A binder for this site on a Pseudomonadota protein containing the anti-sigma-28 factor FlgM C-terminal domain faced a mixed chemical problem. The largely helical surface set methionine, valine and leucine among charged and polar residues. Covering nonpolar groups is generally favorable, but stripping water from a neighboring charge is costly unless the binder supplies a new partner for it.

Target sequence: MAQQMGSGEIADLVHQMEQSEDDPRRCYALVKQRISEFRQSGYAIPDDLVRMERALMVECMQASQGR

Starting antibody Fv: VH: EVQLVESGGGLVQPGGSLRLSCAASGFTFSNYSMNWVRQAPGKGLEWVSYIFKYGALEYYADSVKGRFTISRDNAKNSLYLQMNSLRAEDTAVYYCARLARKSGSGYYFDHWGQGTLVTVSS VL: DIQLTQSPSSLSASVGDRVTITCQASQDKNGPPNWYQQKPGKAPKLLIYDTNKLYTGVPSRFSGSGSGTDFTFTISSLQPEDIATYYCQQHDYFPRTTFGGGTKVEIK

Folding the sequences together gives this model.
Amino acid sequence: MAQQMGSGEIADLVHQMEQSEDDPRRCYALVKQRISEFRQSGYAIPDDLVRMERALMVECMQASQGR
Amino acid sequence: EVQLVESGGGLVQPGGSLRLSCAASGFTFSNYSMNWVRQAPGKGLEWVSYIFKYGALEYYADSVKGRFTISRDNAKNSLYLQMNSLRAEDTAVYYCARLARKSGSGYYFDHWGQGTLVTVSS
Amino acid sequence: DIQLTQSPSSLSASVGDRVTITCQASQDKNGPPNWYQQKPGKAPKLLIYDTNKLYTGVPSRFSGSGSGTDFTFTISSLQPEDIATYYCQQHDYFPRTTFGGGTKVEIK
Repeated sequence: MAQQMGSGEIADLVHQMEQSEDDPRRCYALVKQRISEFRQSGYAIPDDLVRMERALMVECMQASQGR
Repeated sequence: EVQLVESGGGLVQPGGSLRLSCAASGFTFSNYSMNWVRQAPGKGLEWVSYIFKYGALEYYADSVKGRFTISRDNAKNSLYLQMNSLRAEDTAVYYCARLARKSGSGYYFDHWGQGTLVTVSS
Repeated sequence: DIQLTQSPSSLSASVGDRVTITCQASQDKNGPPNWYQQKPGKAPKLLIYDTNKLYTGVPSRFSGSGSGTDFTFTISSLQPEDIATYYCQQHDYFPRTTFGGGTKVEIK
């Protein structure tokens, strides 16, 4: 059965992303890796992570086109 | 020079809604996570909400969770706070604050706007 | 959530006096504290970050120190323009953060 992880797990990911370079592709990779870990462990993927993945994909497209 | 300018404050009745804006200039807005901090009259500072620099991830103080929504539009260099179901205890000056970090350091708010007053009164 | 207890809540001192404000955290695994100055009717302004680092443009009479749960903020020689309320801040589970209750500093 999938289990919901607490907000502390997401807060650790946010801390990691805040420390990354000003490149949304690094943050995108971190979120994708975290989603994969939830999926492999049988835990439910938090909705916040799914929304983050979508938002970061948009940011990566905008950064590659130059703002 | 970094500037943050809040707007949208005013007088509203309990149960009402209000939307605050914070216009950013003088820096690359999308490089910074942003916060709202409030101060009730004669009282101290209270953190309200955080939004990640690329959006999509938001945190709230327990006192406002479910009633307030933080958002940002990086293309417009703007931060927002949608406040619903307002209560008398939400009466405060609301500041937007920029989250900064230098390599190998903690987190701090290096720039603040001048604030906008929200009064919730019958 | 952490709780930050600032002491004293207010103080009066003469120009040239050394002023010390303390901030005590309810637990000790938080991020390093920051200190903000707020003059009457104005927004807060960062003075000290990461316990003891002086923010750009801040006069050297301001300093910070401490470790664990006990932190201090010092004005080495109080000036008339230092009339303000001072707040400490720490993050406990980033991005959540808490401010101290503030210390109002006045000139005798």

Binder residues carry the prefix H: (heavy chain) or L: (light chain), and target residues have none. Numbering is sequential along each chain. Each variant was compared with its parent sequence, the best design up to that point. All structures and binding effects were computed, and none was tested experimentally.

## Variant 1: H:S30A

Taken on its own, H:S30A appeared neutral for predicted binding, and the parent sequence was kept. H:Ser30, in CDR-H1, had hydrogen-bonded to Arg67, whereas alanine found no lasting partner. The bond was probably worth little, as is common where water can substitute.

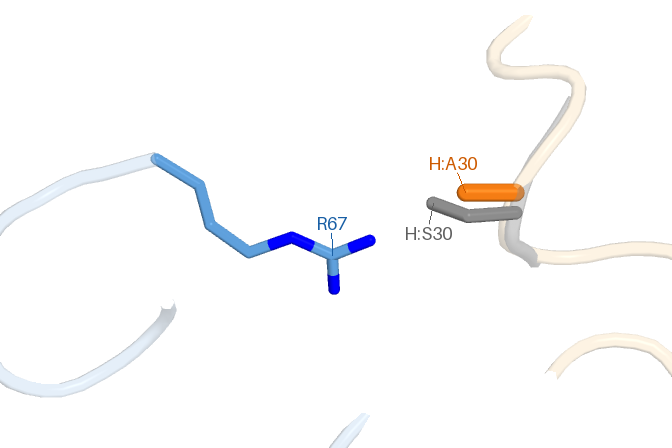
H:S30A near Arg67, with the old side chain gray, the new one orange and the target blue. The close-ups each come from a single predicted structure, whose polar contacts are dashed; some don't hold up in repeat predictions, and the text doesn't count them.

## Variant 2: H:S33Y and H:Y54N

The H:S33Y and H:Y54N variant was predicted to bind far less strongly than the parent sequence and was discarded. H:Ser33 had hydrogen-bonded to Glu18, while H:Tyr54 in CDR-H2 lay against Pro24, Cys27, Leu56 and Glu59. The variant could not be placed reliably on the target, so crowding at H:33 and lost ring packing at H:54 remained conjectures.

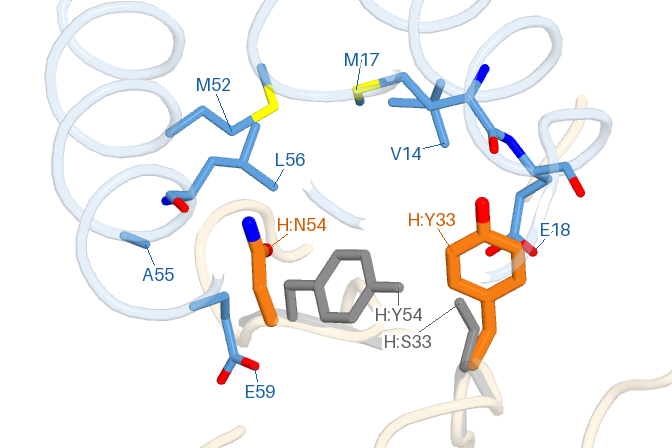
H:S33Y and H:Y54N laid onto the parent's pose, with Glu18, Leu56 and Glu59.

## Variant 3: H:Y50L

With H:Y50L, the modeled complex seemed more loosely bound, so tyrosine stayed. In CDR-H2, H:Tyr50 had both covered Val14 and hydrogen-bonded to Glu18. Leucine, shorter and without a hydroxyl, did neither. H:Phe52 took over from H:Leu57 against Val14, and H:Lys53 gained hydrogen bonds to the Met17 and Glu21 backbones, apparently without making up the loss.

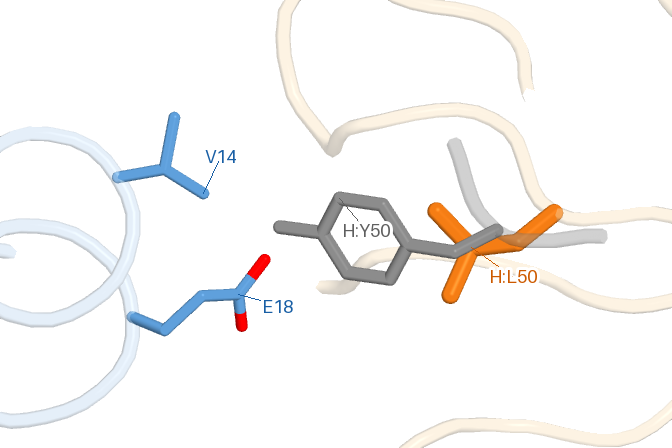
H:Y50L with Val14 and Glu18.

## Variant 4: H:F52I and H:Y54H

The computed effect of H:F52I with H:Y54H was to reduce binding, and neither was kept. H:Phe52 had rested on Met17, Glu18 and Cys27, whereas isoleucine met Val14 and Met17. Histidine retained the packing partners of H:Tyr54 and added a hydrogen bond to Glu59. Loss of the phenyl ring was thus a plausible cause, although the replacements were not separated.

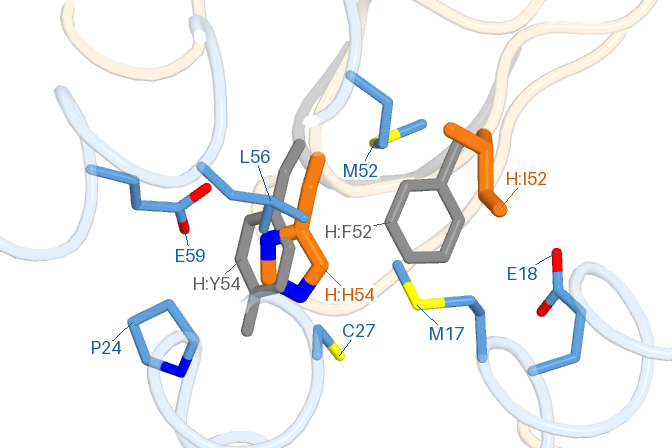
H:F52I and H:Y54H with Met17, Glu18, Cys27 and Glu59.

## Variant 5: H:L99N and H:Y107S

With H:L99N and H:Y107S in CDR-H3, the predicted association deteriorated, and the parent sequence stood. H:99 only grazed Glu18 before and after. H:Tyr107, however, had hydrogen-bonded to His15 and lain against His15 and Glu18, and serine preserved none of this. It was probably too short to reach the helix.

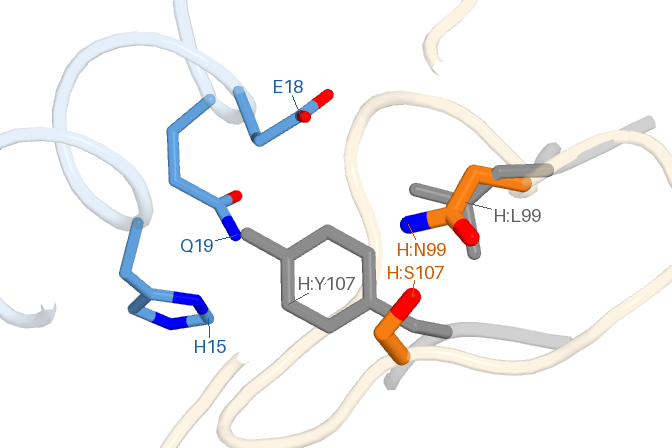
H:L99N and H:Y107S with His15, Glu18 and Gln19.

## Variant 6: H:A56G

By itself, H:A56G appeared to favor binding in the model, and it entered the parent sequence. This CDR-H2 alanine had touched Met52 and hydrogen-bonded through its backbone to Arg51. Glycine only brushed Asp48, Arg51, Met52 and Ala55, while neighboring H:Leu57 gained contact with Asp48. These contacts did not readily explain the gain; glycine's backbone freedom may have let the loop settle with less strain.

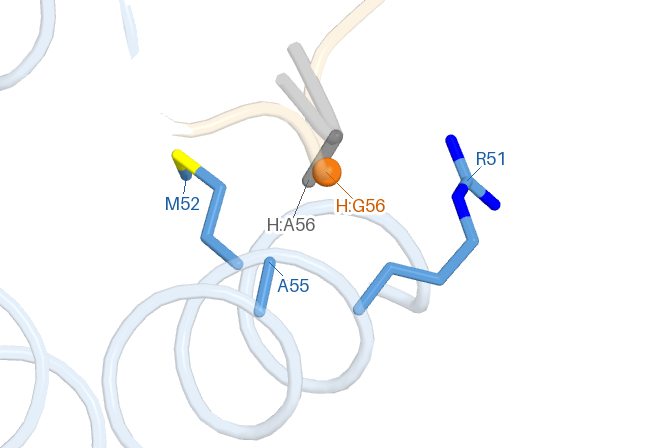
H:A56G with Arg51, Met52 and Ala55.

## Variant 7: L:K29A and L:Y93G

The L:K29A and L:Y93G variant was expected to bind about as strongly as the parent sequence and was not adopted. L:Lys29 in CDR-L1 had no persistent target contact, and L:Tyr93 in CDR-L3 merely skimmed Ser7, so there was presumably little to lose. Neither new residue engaged the target. A backbone hydrogen bond from H:Gly104 to Gln19 disappeared at no evident cost.

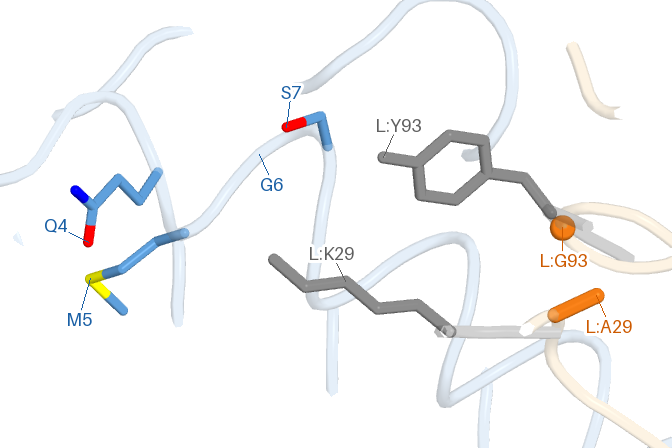
L:K29A and L:Y93G with Gln4, Met5, Gly6 and Ser7.

## Variant 8: H:F52Y and L:Y93H

With H:F52Y and L:Y93H, the modeled complex seemed much more loosely bound, and both were dropped. Tyrosine met Met17 and Glu18 as phenylalanine had, while histidine lost the faint contact with Ser7. H:Tyr54 gained a hydrogen bond to the Asp22 backbone, and H:Gly104 lost its bond to Gln19. Such modest changes left the large decline unexplained. Since L:93 had tolerated glycine, a poorly accommodated hydroxyl at H:52 was the likelier, though unproven, cause.

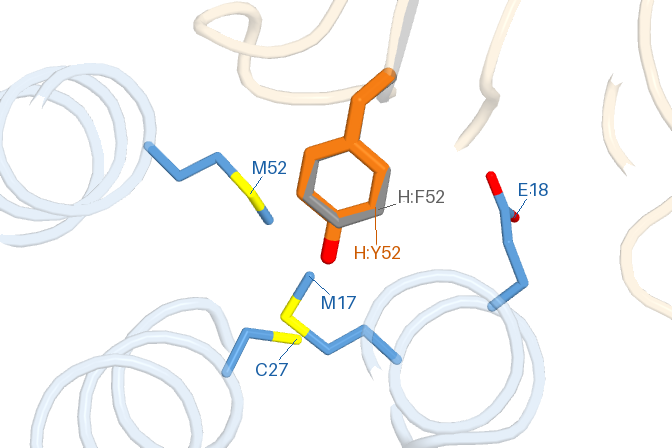
H:F52Y with Met17, Glu18, Cys27 and Met52.

## Variant 9: H:G56E and H:Y107V

What H:G56E and H:Y107V did to predicted binding was reduce it, leaving the parent sequence unchanged. Glutamate formed a salt bridge and a backbone hydrogen bond with Arg51 and lay along Arg51, Met52 and Ala55. Valine gave up the tyrosine's hydrogen bonds to His15 and Gln19 and its packing against His15 and Glu18. Elsewhere, contacts shifted both ways, with H:Tyr54 leaving Cys27. Losing the ring, the flexible glycine or both apparently outweighed the new charge pair.

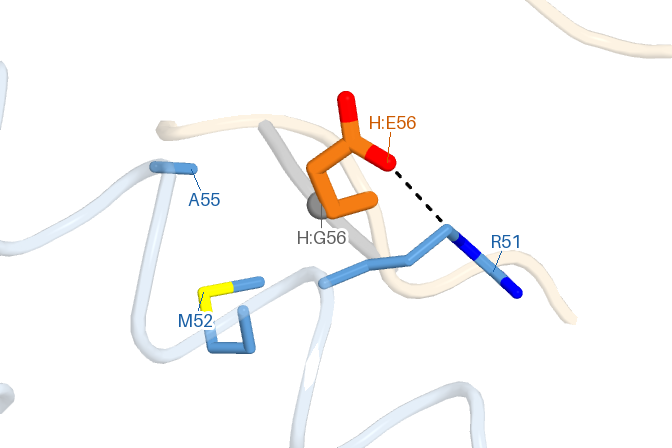
H:G56E with Arg51, Met52 and Ala55.

## Variant 10: H:L57V and H:R101W

With H:L57V and H:R101W, the computed association improved, and both were carried forward. Valine kept leucine's nonpolar partners, Val14 and Met52, while withdrawing from charged Asp48. In CDR-H3, arginine's salt bridge to Asp22 gave way to tryptophan resting on Gln19. H:Lys53 took over that bridge and H:Tyr50 gained contact with Val14, although H:Gly104 lost its bond to Gln19. The pair may therefore have added packing without leaving Asp22 unpartnered.

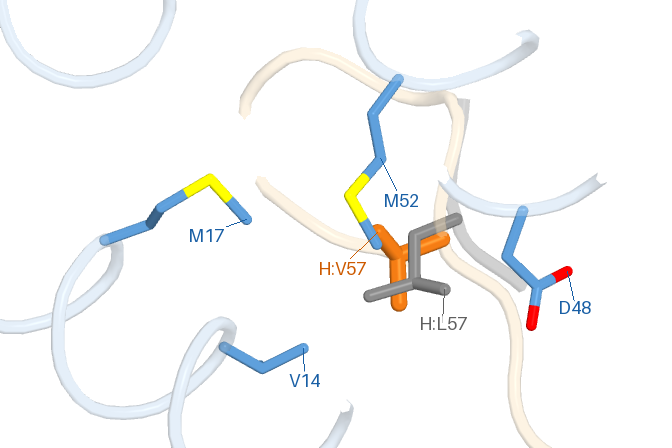
H:L57V with Val14, Met17, Asp48 and Met52.

## Variant 11: H:N31M and H:S33T

Taken together, H:N31M and H:S33T in CDR-H1 appeared to disfavor predicted binding strongly and were rejected. Methionine still touched Asp22 but lost asparagine's hydrogen bond to it. Threonine kept serine's bond to Glu18 and also pressed against that residue. Both put extra nonpolar bulk beside a carboxylate, so either could have crowded it or hindered its hydration.

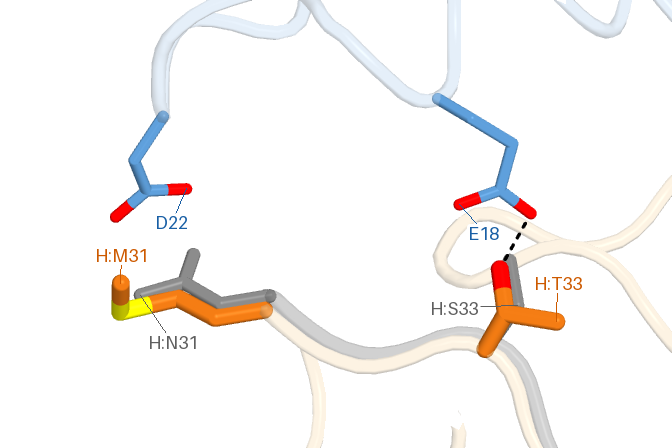
H:N31M and H:S33T with Glu18 and Asp22.

## Variant 12: H:S30R and H:W101Y

The H:S30R and H:W101Y variant was predicted to bind about as strongly as the parent sequence, which was retained. Serine had lightly touched Glu59, and arginine made only glancing contacts with Pro24, Glu59 and Ala63. Tyrosine lay on Gln19 as tryptophan had, although H:Tyr107 lost its hydrogen bond there. Either aromatic ring seemed able to cover the glutamine.

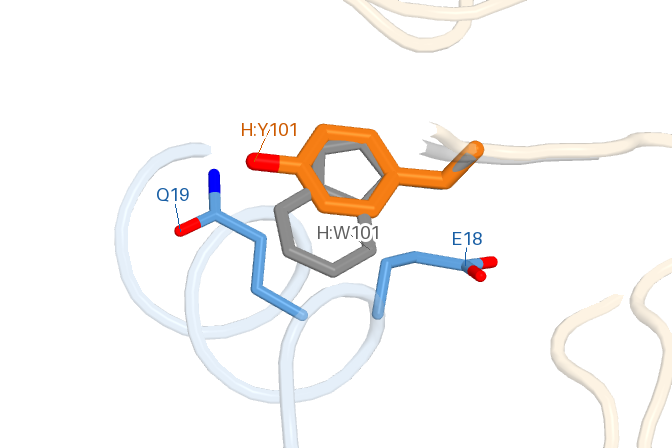
H:W101Y with Glu18 and Gln19.

## Variant 13: H:K53H and H:Y54P

With H:K53H and H:Y54P, the complex was predicted to be far more loosely bound, and the variant was set aside. No dependable binding geometry emerged. Histidine, usually uncharged, would poorly replace the lysine paired with Asp22. Proline would remove the ring that covered Pro24, Cys27, Leu56 and Glu59, and might also distort CDR-H2.

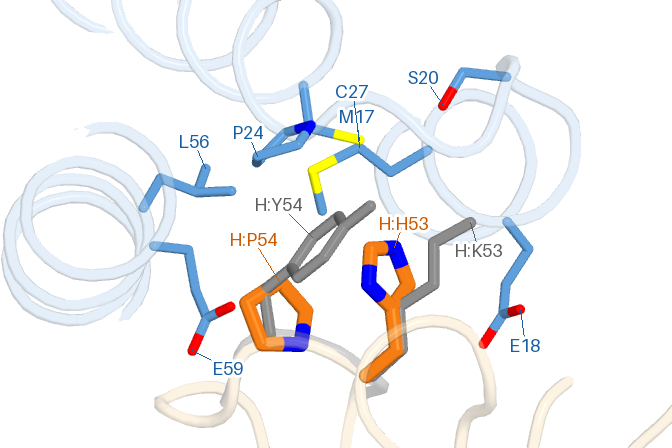
H:K53H and H:Y54P laid onto the parent's pose, with Pro24, Cys27, Leu56 and Glu59.

## Variant 14: H:S30R and H:Y59F

The computed effect of H:S30R with H:Y59F was to improve binding, and both joined the parent sequence. Arginine, like serine, scarcely reached Glu59. In CDR-H2, H:Tyr59 had only skirted Ile10, Ala11 and Val14, whereas phenylalanine settled onto Ile10 and Ala11. H:Trp101 also gained contact with Glu18. Removing a hydroxyl plausibly suited the nonpolar patch, but H:Y59F was never tested alone.

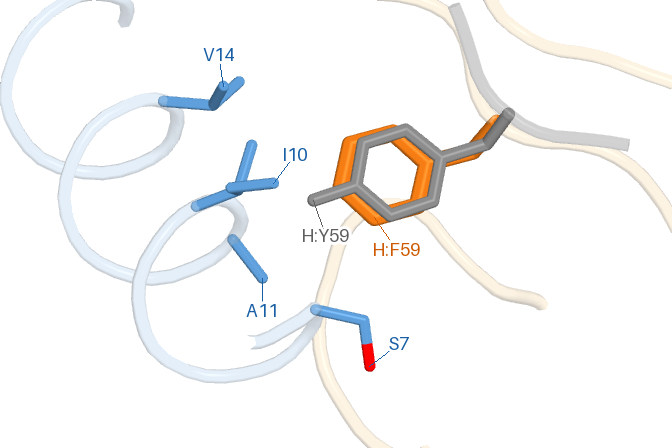
H:Y59F with Ser7, Ile10, Ala11 and Val14.

## Variant 15: L:P33S and L:H91D

With L:P33S in CDR-L1 and L:H91D in CDR-L3, the modeled association seemed to improve, and both were kept. Neither position held a contact with the target before or after. Instead, L:Tyr93 gained a hydrogen bond to Asp12, and L:Pro95 came to rest on Ala11. The benefit was presumably indirect, perhaps through a repositioning of CDR-L3.

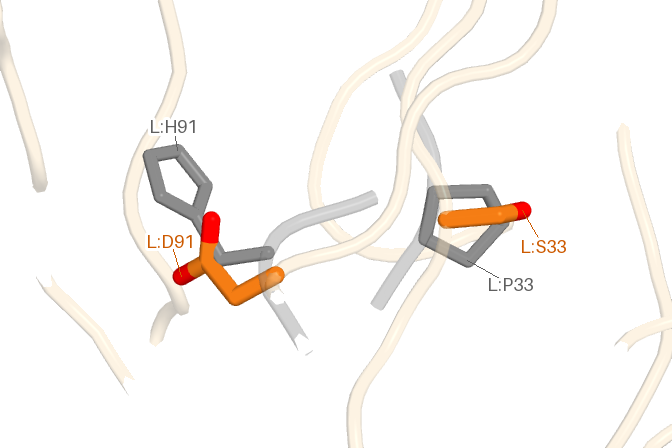
L:P33S and L:H91D, with no target residue near enough to show.

## Variant 16: H:Y50L and H:Y107T

In combination, H:Y50L and H:Y107T appeared to disfavor computed binding strongly and were not kept. The tyrosines had packed against Val14, His15 and Glu18 and hydrogen-bonded to His15, Glu18 and Gln19. Neither smaller residue maintained a contact, and the light chain's links to Asp12 and Ala11 vanished too. The result agreed with the earlier variants lacking either tyrosine.

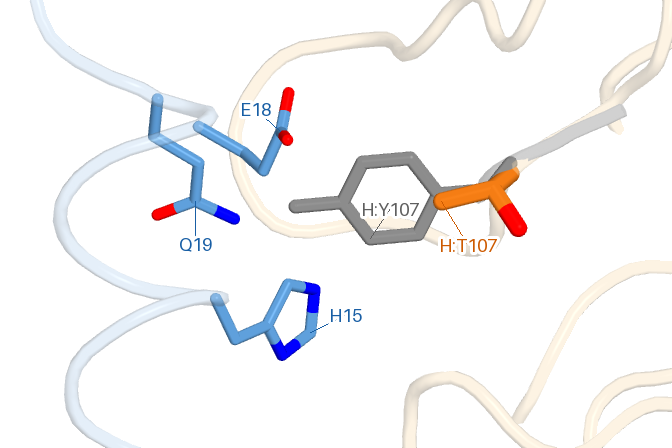
H:Y107T with His15, Glu18 and Gln19.

## The resulting design

Variant 15 was the best design overall, with a confidently modeled interface and far better predicted binding than the start. It carried H:S30R, H:A56G, H:L57V, H:Y59F, H:R101W, L:P33S and L:H91D.

Final sequence: VH: EVQLVESGGGLVQPGGSLRLSCAASGFTFRNYSMNWVRQAPGKGLEWVSYIFKYGGVEFYADSVKGRFTISRDNAKNSLYLQMNSLRAEDTAVYYCARLAWKSGSGYYFDHWGQGTLVTVSS VL: DIQLTQSPSSLSASVGDRVTITCQASQDKNGPSNWYQQKPGKAPKLLIYDTNKLYTGVPSRFSGSGSGTDFTFTISSLQPEDIATYYCQQDDYFPRTTFGGGTKVEIK

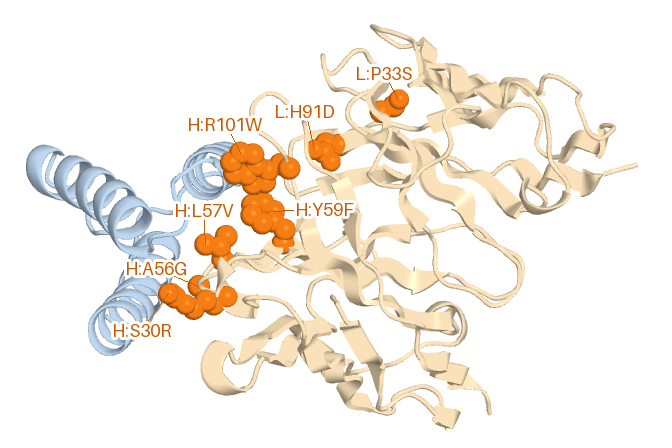
The final complex, with the target pale blue, the binder pale orange and side chains that differ from the start as orange spheres.

The predictions favored a binder that surrounded Glu18 and its helix with aromatic rings and hydrogen-bond donors. This meant tyrosines at H:50 and H:107, a small serine at H:33, and tryptophan or tyrosine at H:101 over Gln19. Nonpolar patches were best served by H:Phe52 at Met17, H:Tyr54 at Pro24, Cys27 and Leu56, H:Val57 at Val14 and Met52, and H:Phe59 at Ile10 and Ala11, with flexible glycine at H:56. Other target charges had polar partners: H:Asn31 and H:Lys53 at Asp22, H:Glu58 at Arg51, and L:Tyr93 at Asp12, the last perhaps supported by L:Ser33 and L:Asp91. H:Arg30 paired with Glu59 in the final model, although that position seemed tolerant.

The predictions argued against shrinking H:Tyr50 or H:Tyr107, replacing H:Phe52 or H:Tyr54, and adding nonpolar bulk at H:31 and H:33. Only the warning about H:Tyr50 rested on a single replacement; the others were inferred from pairs.